# Antibody mutations at the surface of a beta-microseminoprotein-like protein

The target was a beta-microseminoprotein-like protein from Haliotis (its residues carry no prefix): MYVSSLFLGLCLIASTYGFCTIDKVYTDMSKFGTITQYCMYRGLKMQVGSHIKTADCMECTCDKNGLSCCGYGIKGGVFGAPEGCKVIADGCTVLMVKADDETKDCFSGSTLIKH

The starting antibody Fv (heavy chain H: and light chain L:, each numbered sequentially) was: VH: EVQLVESGAEVKKPGSSVKVSCKASGYTFTDYALHWVRQAPGQGLEWMGGINPSTGLSYYAQKFQGRVTITADESTSTAYMELSSLRSEDTAVYYCARLKQRKHPGLDVWGQGTTVTVSS VL: QSALTQPASVSGSLGQSVTISCTGTSSDIEYIAHVSWYQQHPGKAPNLMIYEKNRQSGVSNRFSGSKSGNTASLTISGLQAEDEADYYCSSRLGMNTLVFGGGTKLTVL

A model of the two together, with the target as the first chain:
């Protein structure tokens, strides 16, 4: 019940924008005194230096300052295309296609999808 | 010297459109995104959207989707912002600005601003 | 409403330090990421001062940025008369979106 014009409603508010978040770094100490730092992403322990992209279009980086996650691809923003073209989504990928032929790239005219 | 030079001031009637240009020089135009930020008299900065000139992909603040079209012409190193269905509330200074790097949201070079006045 | 909240004004005396806060308050931003700070003098375009924890080239080391939880802070030490200006924070809402805070007017006493 949340077609494009209804996305200003309630149940899709969090999914209508890309967003970036940051979460804390966690610190553990081993019995030998070794200090280990990591980030937590939905139960996954990520070593400092790790970088992931998720299938639900989140891109995350763990560093000593914390876990930074941003919406990427179609979740990275509200997109538009030049005249004669339109934006469509293929999973997380933002495609810019001919307005009258979604199988063609906007600028090159090359076929994007093989049959 | 990196510069962004905007088109001149505009006086417009409600319901019309305005198209502001932003000519870039001193750097490789397609290496940096260009963004548009406006500021109504006595008000704060308001991000409108931007464009990646290398791909032509434009992106917008949700408030402006449907009324703003951002384009770029690589051959002239010029970006454009067109705002349609103008109202008095659209009276503002319109800035173009260069995004420092794609992963860092800092707008490091700004145009001088274009005053757009919407009055009946 | 802005997704980023700044105090409307702050003041400090010459030579003192001041801190300007920027707090995420929208349900779409639970805490802020990738904050930048801009200085704007009357009648002029904004200038980038800080991007994340880095100073923009040519910016005095009296300006520094920090972050704790959902609040980013700009600290200006050794206040000078020319520091009197409006200051804006910005943050990403996604890889291809930005938002500005409402701005803070700094008065140097």
């Amino acid at each position: 019940m949340y077609v494009s014009s209804l996305f200003l409603g309630l149940c899709l508010i969090a999914s209508t924008y890309g967003f970036c978040t940051i979460d804390k770094v966690y610190t553990d100490m081993s019995k030998f005194g070794t200090i280990t730092q990591y980030c937590m992403y939905r139960g996954l322990k990520m070593q400092v230096g790790s970088h992931i992209k998720t299938a639900d279009c989140m891109e995350c980086t763990c560093d000593k300052n914390g876990l930074s996650c941003c919406g990427y691809g179609i979740k990275g923003g509200v997109f538009g295309a030049p005249e004669g073209c339109k934006v469509i989504a293929d999973g997380c990928t933002v495609l810019m296609v001919k307005a009258d032929d979604e199988t063609k790239d906007c600028f090159s005219g090359s076929t994007l999808i093989k049959h | 010297e990196v510069q962004l030079v905007e088109s001149g001031a505009e006086v417009k009637k409600p319901g019309s459109s305005v198209k502001v240009s932003c000519k870039a020089s001193g750097y490789t135009f397609t290496d940096y995104a260009l963004h548009w930020v406006r500021q109504a008299p006595g008000q704060g900065l308001e991000w409108m959207g931007g464009i990646n000139p290398s791909t032509g992909l434009s992106y917008y603040a949700q408030k402006f989707q449907g009324r703003v079209t951002i384009t770029a012409d690589e051959s002239t190193s010029t970006a454009y912002m067109e705002l349609s269905s103008l109202r008095s509330e659209d009276t503002a200074v319109y800035y173009c600005a260069r995004l420092k790097q794609r992963k860092h949201p800092g707008l490091d070079v700004w145009g001088q601003g274009t005053t757009v006045t919407v009055s009946s | 409403q802005s997704a980023l909240t700044q105090p409307a004004s702050v003041s400090g005396s010459l030579g003192q330090s001041v801190t300007i806060s920027c707090t995420g308050t929208s349900s779409d931003i639970e805490y802020i990421a990738h904050v930048s700070w801009y200085q704007q003098h009357p009648g002029k375009a904004p200038n980038l001062m800080i991007y994340e924890k880095n100073r923009q080239s040519g910016v005095s080391n009296r300006f520094s940025g920090s972050k704790s939880g959902n609040t980013a802070s700009l600290t200006i030490s050794g206040l000078q008369a020319e520091d009197e200006a409006d200051y804006y924070c910005s943050s990403r809402l996604g890889m291809n979106t930005l938002v500005f805070g409402g701005g803070t007017k700094l008065t140097v006493l």

All structures and outcomes were computed rather than measured, with effects on binding estimated by modelling each complex and assessing its interface.

## Design 1: H:L57→N and L:M95→Q

The mutations H:L57→N in CDR-H2 and L:M95→Q in CDR-L3 were made together, and the design came out far behind the starting antibody in the prediction. H:L57 had rested against F79, V94 and M96, a hydrophobic cluster on the target's strands. L:M95 had lain against C70 and Y72 while its backbone hydrogen-bonded to those of G71 and G76.

With polar amides at both positions, the antibody could not be placed reliably on the target. Loss of nonpolar packing was a likely cause, although the effects of the two mutations could not be separated. The starting antibody remained the current lead.

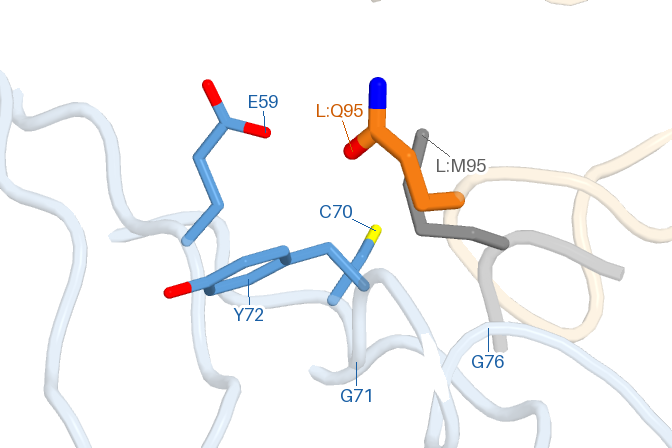
L:M95→Q is shown with the old side chain in gray, the new one in orange, and target residues including C70, G71 and Y72 in blue. The close-ups each come from a single predicted structure, whose polar contacts are dashed; only those that persist from model to model count as bonds in the text.

## Design 2: H:G56→D

H:G56→D, in CDR-H2, put the design far behind the current lead in the prediction. The glycine had only grazed M96, and the aspartate variant gave no trustworthy binding geometry. Aspartate holds its charge close to the backbone, so it may have been unable to stay hydrated beside this nonpolar part of the target. The glycine was retained.

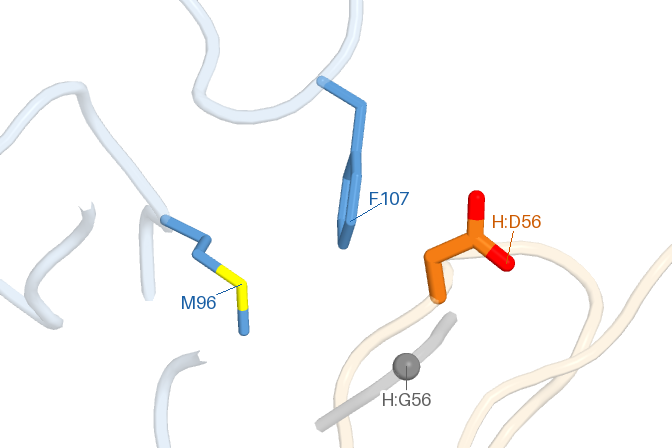
H:G56→D is shown with target residues M96 and F107.

## Design 3: L:D28→W

With L:D28→W in CDR-L1, the antibody came out behind in the prediction. The aspartate had made only glancing contact with F19, in a target loop. A large aromatic ring might in principle have extended that contact, but no dependable arrangement of the complex emerged. The tryptophan may have crowded the site or changed the shape of CDR-L1, though the contacts did not settle the matter. The mutation was dropped.

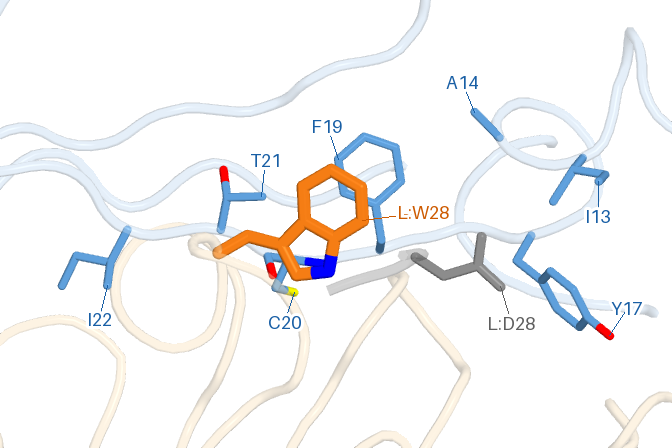
L:D28→W is shown with the variant laid onto the earlier design's pose, near target residues including Y17, F19 and C20.

## Design 4: L:Y31→D

The prediction placed L:Y31→D, also in CDR-L1, behind the current lead. The tyrosine had leaned on T21 and I22, whereas the aspartate variant was too uncertainly positioned for contacts to be assigned. One possible cause was the new carboxylate, which would be costly to strip of water beside the hydrocarbon side chain of I22. The starting sequence stayed in place.

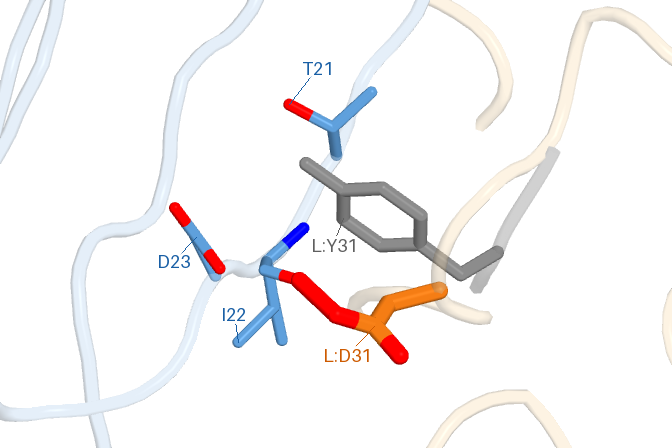
L:Y31→D is shown beside target residues T21, I22 and D23.

## Design 5: L:G94→A

L:G94→A added a methyl group to CDR-L3, and the design came out ahead in the prediction. The glycine had brushed G18, F19, C20, G71 and G76 without fitting closely against any of them. Alanine settled against G76, and neighbouring L:L93 gained packing with F19. In exchange, the backbone hydrogen bonds from L:L93 to F19 and from L:M95 to G76 disappeared, as did the contact between framework residue L:K67 and I22.

The methyl group probably filled a small gap, and it may also have steadied the loop, since alanine allows fewer backbone conformations than glycine. This design became the current lead.

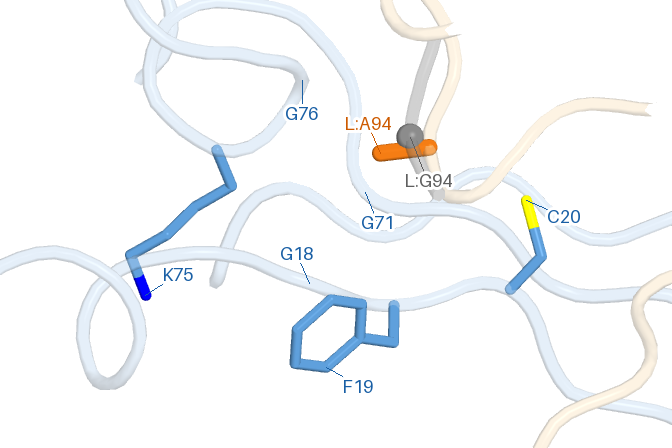
L:G94→A is shown among target residues including F19, C20, G71 and G76.

## Design 6: L:M95→K

Introducing L:M95→K into CDR-L3 left the design about level with the current lead in the prediction. Methionine had contacted C70. Lysine instead lay along Y72 and formed a salt bridge with E59, while the backbone hydrogen bond to G71 persisted. Elsewhere, L:Y31 gained contact with F19.

Lysine's long, unbranched hydrocarbon stem can stand in for part of a methionine. The salt bridge may have done little more than repay the cost of desolvating the charges and giving up C70. Methionine was kept.

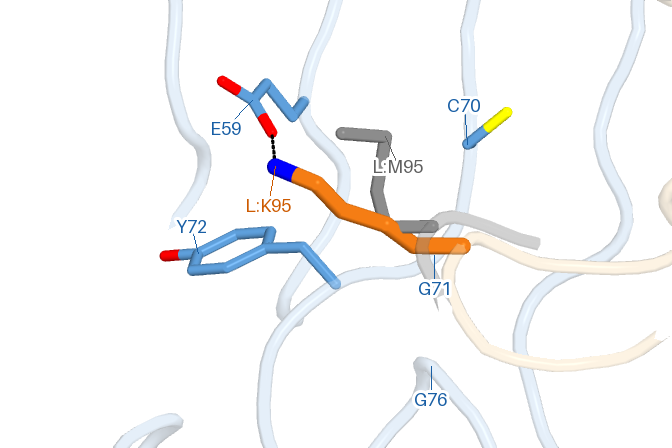
L:M95→K is shown with target residues including E59, C70, G71 and Y72.

## Design 7: H:L57→S

The CDR-H2 mutation H:L57→S fell far behind in the prediction. Leucine had spanned F79, V94 and M96, and with serine in its place no convincing complex was obtained. A short hydroxyl-bearing side chain was presumably too small and too polar to cover that cluster. The result also suggested that asparagine at this position could have accounted for much of the loss in design 1. The current lead kept its leucine.

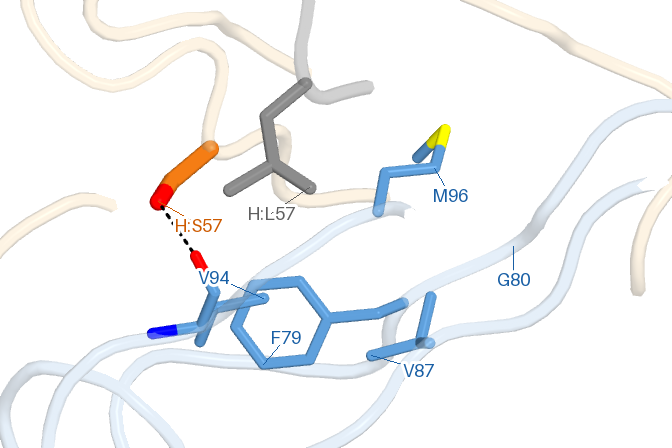
H:L57→S is shown facing target residues including F79, V94 and M96.

## Design 8: L:N96→Y

After L:N96→Y in CDR-L3, the prediction had the design roughly even with the current lead. Tyrosine preserved both the backbone hydrogen bond to G76 and the contact with F79, and it added packing against G76. L:A33 also picked up T21, but H:L57 lost its contact with target M96, and L:M95 lost C70.

The gains and losses appeared to cancel. The position may have tolerated so different a side chain because its hydrogen bond came from the main chain. The mutation was not carried forward.

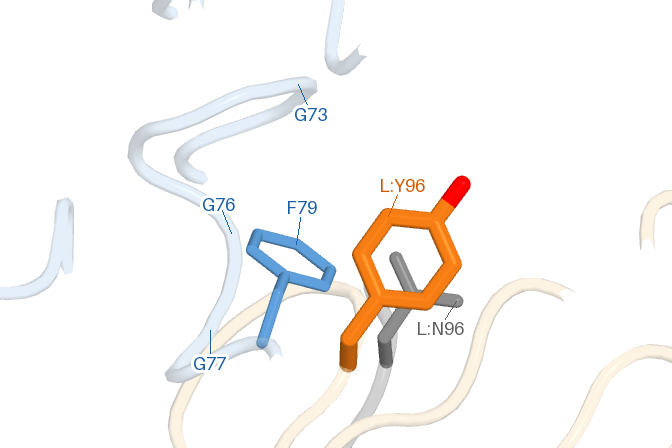
L:N96→Y is shown with target residues G73, G76, G77 and F79.

## Design 9: L:A94→Y

L:A94→Y placed an aromatic ring in CDR-L3 and came out behind in the prediction. Alanine had fitted against G76, but the tyrosine variant had no well-defined position on the target. A gap that accommodated a methyl group was probably too tight for a phenol ring, particularly where the antibody and target backbones ran close together. Alanine stayed.

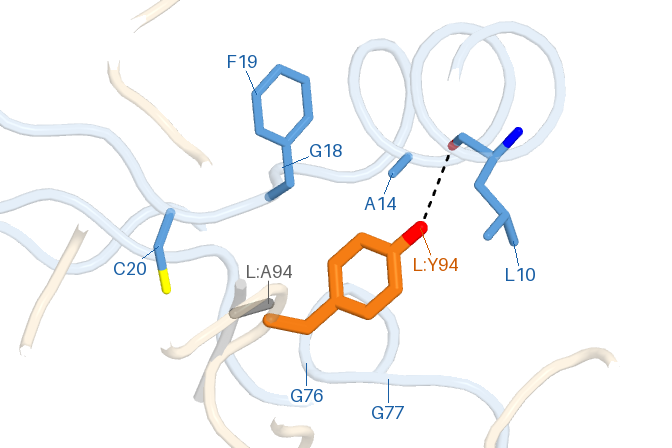
L:A94→Y is shown among target residues including G18, F19, C20 and G76.

## Design 10: H:S58→T and L:A94→Y

Combining H:S58→T in CDR-H2 with L:A94→Y left the design far behind the current lead in the prediction. H:S58 had hydrogen-bonded to the backbone of G80 through both its main chain and its hydroxyl, and L:A94 had sat against G76. The modelled complex was too uncertain to show what replaced these contacts.

The deficit was larger than with L:A94→Y alone, which suggested an added cost from threonine. Its branched side chain may have hindered the close approach to G80. Neither mutation was kept.

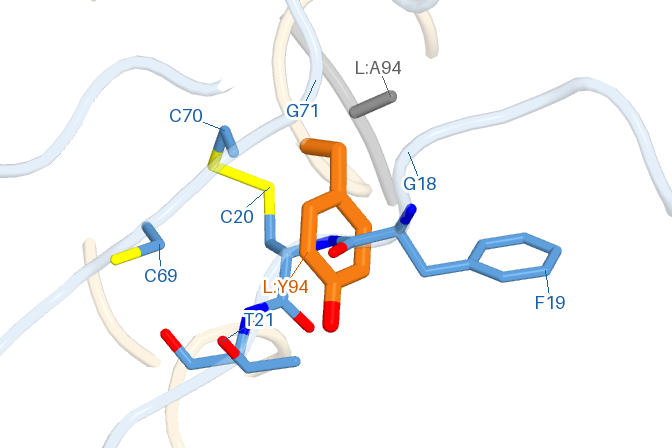
L:A94→Y is shown with the variant laid onto the earlier design's pose, near target residues including F19, C20, C70 and G71.

## Design 11: H:S58→T and L:A94→G

This design paired H:S58→T with the reversion L:A94→G, and it trailed far behind in the prediction. Where serine had bonded to G80 and alanine had met G76, no reliable contacts could be read for their replacements.

The reversion removed the methyl group favored in design 5, so it probably explained part of the loss. Yet the starting antibody had formed a defined interface with that glycine, which again cast suspicion on threonine, although H:S58→T was never tried alone on the current lead. Both mutations were discarded.

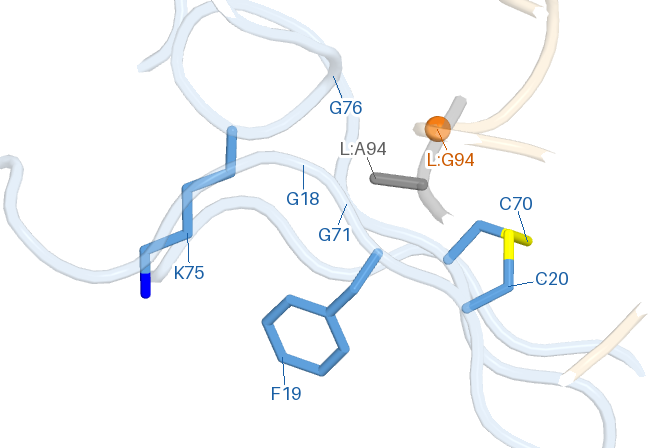
L:A94→G is shown with target residues including F19, C20, G71 and G76.

## Design 12: H:S58→A

H:S58→A, in CDR-H2, moved the design ahead in the prediction. Alanine kept the main-chain hydrogen bond to G80 while giving up the one made by the serine hydroxyl. In the other chain, L:L93 lost its packing against F19.

These lost contacts did not explain the gain. The hydroxyl's bond may have been worth less than the cost of removing it from water, and a small, unbranched side chain may have suited the backbone pairing. The design became the current lead, carrying both H:S58→A and L:G94→A.

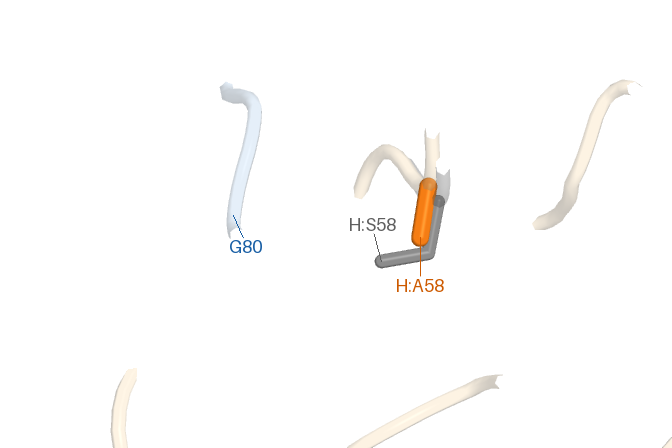
H:S58→A is shown next to target residue G80.

## Design 13: L:H34→F

The design bearing L:H34→F in CDR-L1 came out behind in the prediction. Histidine had hydrogen-bonded to S68 on a target strand. Phenylalanine, which has no ring nitrogen to make that bond, pressed against C20, S68 and C70 instead. L:L93 regained F19, but a salt bridge that the current lead made between H:R102 in CDR-H3 and E59 was lost. The added nonpolar contact apparently did not make up for the missing polar interactions, and histidine was retained.

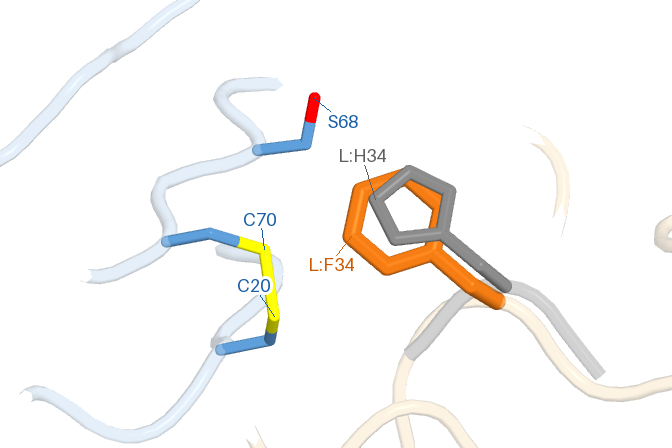
L:H34→F is shown with target residues C20, S68 and C70.

## Design 14: L:R92→E

L:R92→E reversed a charge in CDR-L3, and the prediction put it far behind the current lead. Glutamate contacted C20 as arginine had, so local packing offered little explanation. The salt bridge between H:R102 and E59, however, disappeared again. The new negative charge may have repelled E59 or competed for H:R102, upsetting the electrostatics beyond its immediate neighbours. The current lead was unchanged.

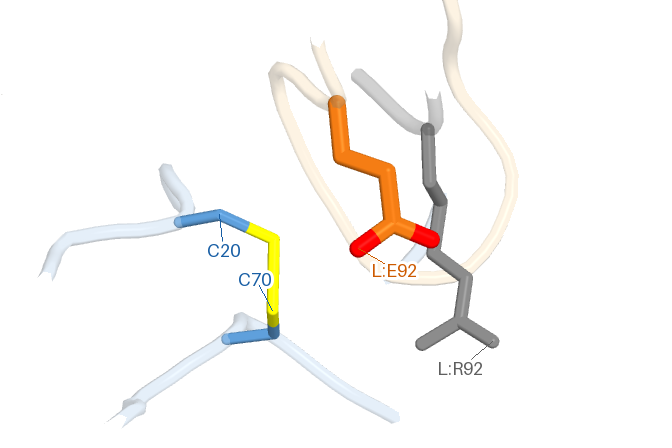
L:R92→E is shown beside target residues C20 and C70.

## Design 15: H:G56→R and L:Y31→G

Together, H:G56→R in CDR-H2 and L:Y31→G in CDR-L1 came out ahead in the prediction. H:G56 had only skimmed M96 and F107, whereas arginine lay against F107 in a target loop. L:Y31 had contacted T21, and the glycine replacing it made only a faint contact with C20.

Unlike the aspartate of design 2, arginine could plausibly reach an aromatic ring while keeping its charge near water. The result also showed that the ring at L:31 was dispensable in this setting, hinting that design 4 had suffered from its added charge. Neither mutation was tested alone, so the gain belonged to the pair, and both were carried forward.

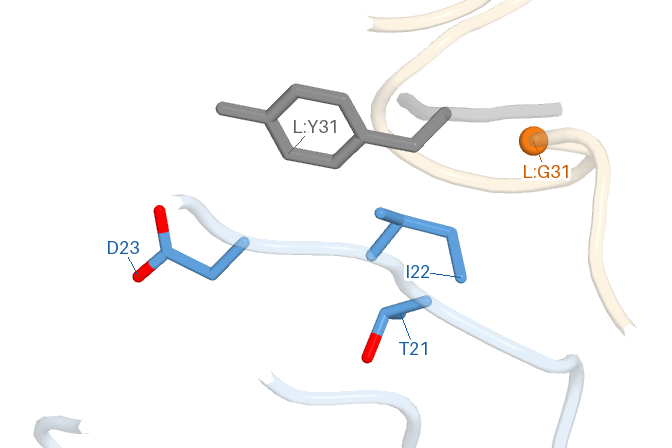
L:Y31→G is shown with target residues T21, I22 and D23.

## The antibody with H:G56→R, H:S58→A, L:Y31→G and L:G94→A

Design 15 was the best overall and came out far ahead of the starting antibody in the prediction, although its interface was modelled with only moderate confidence.

Its sequence was: VH: EVQLVESGAEVKKPGSSVKVSCKASGYTFTDYALHWVRQAPGQGLEWMGGINPSTRLAYYAQKFQGRVTITADESTSTAYMELSSLRSEDTAVYYCARLKQRKHPGLDVWGQGTTVTVSS VL: QSALTQPASVSGSLGQSVTISCTGTSSDIEGIAHVSWYQQHPGKAPNLMIYEKNRQSGVSNRFSGSKSGNTASLTISGLQAEDEADYYCSSRLAMNTLVFGGGTKLTVL

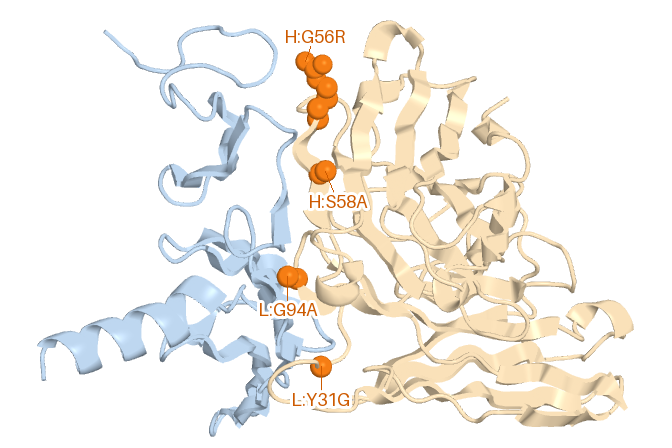
The whole final complex is shown with the target in pale blue, the antibody in pale orange, and the side chains that differ from the start as orange spheres.

## What the predictions favored against this target

On the heavy chain, the predictions favored backbone pairing with the target strand from V78 to G80, made by H:A58 and H:Y60 and flanked by hydrophobic packing. H:L57 covered F79 and V94, and H:Y59 also met F79. This region preferred a sizeable nonpolar side chain at H:57 and a small, unbranched one at H:58. Arginine at H:56 extended the contact to F107, but was tested only alongside glycine at L:31.

On the light chain, CDR-L3 supplied backbone hydrogen bonds from L:L93 to C20, L:M95 to G71 and L:N96 to G76. Alanine suited L:94 better than either glycine or tyrosine, while lysine at L:95 and tyrosine at L:96 were tolerated without gain. The predictions also favored keeping histidine at L:34 and arginine at L:92, where the substitutions tried each cost the salt bridge between H:R102 and E59.

The changes to avoid, as judged by predicted binding, were small polar residues at H:57, bulky aromatics at L:28 and L:94, phenylalanine at L:34, acidic side chains at H:56, L:31 and L:92, and probably threonine at H:58.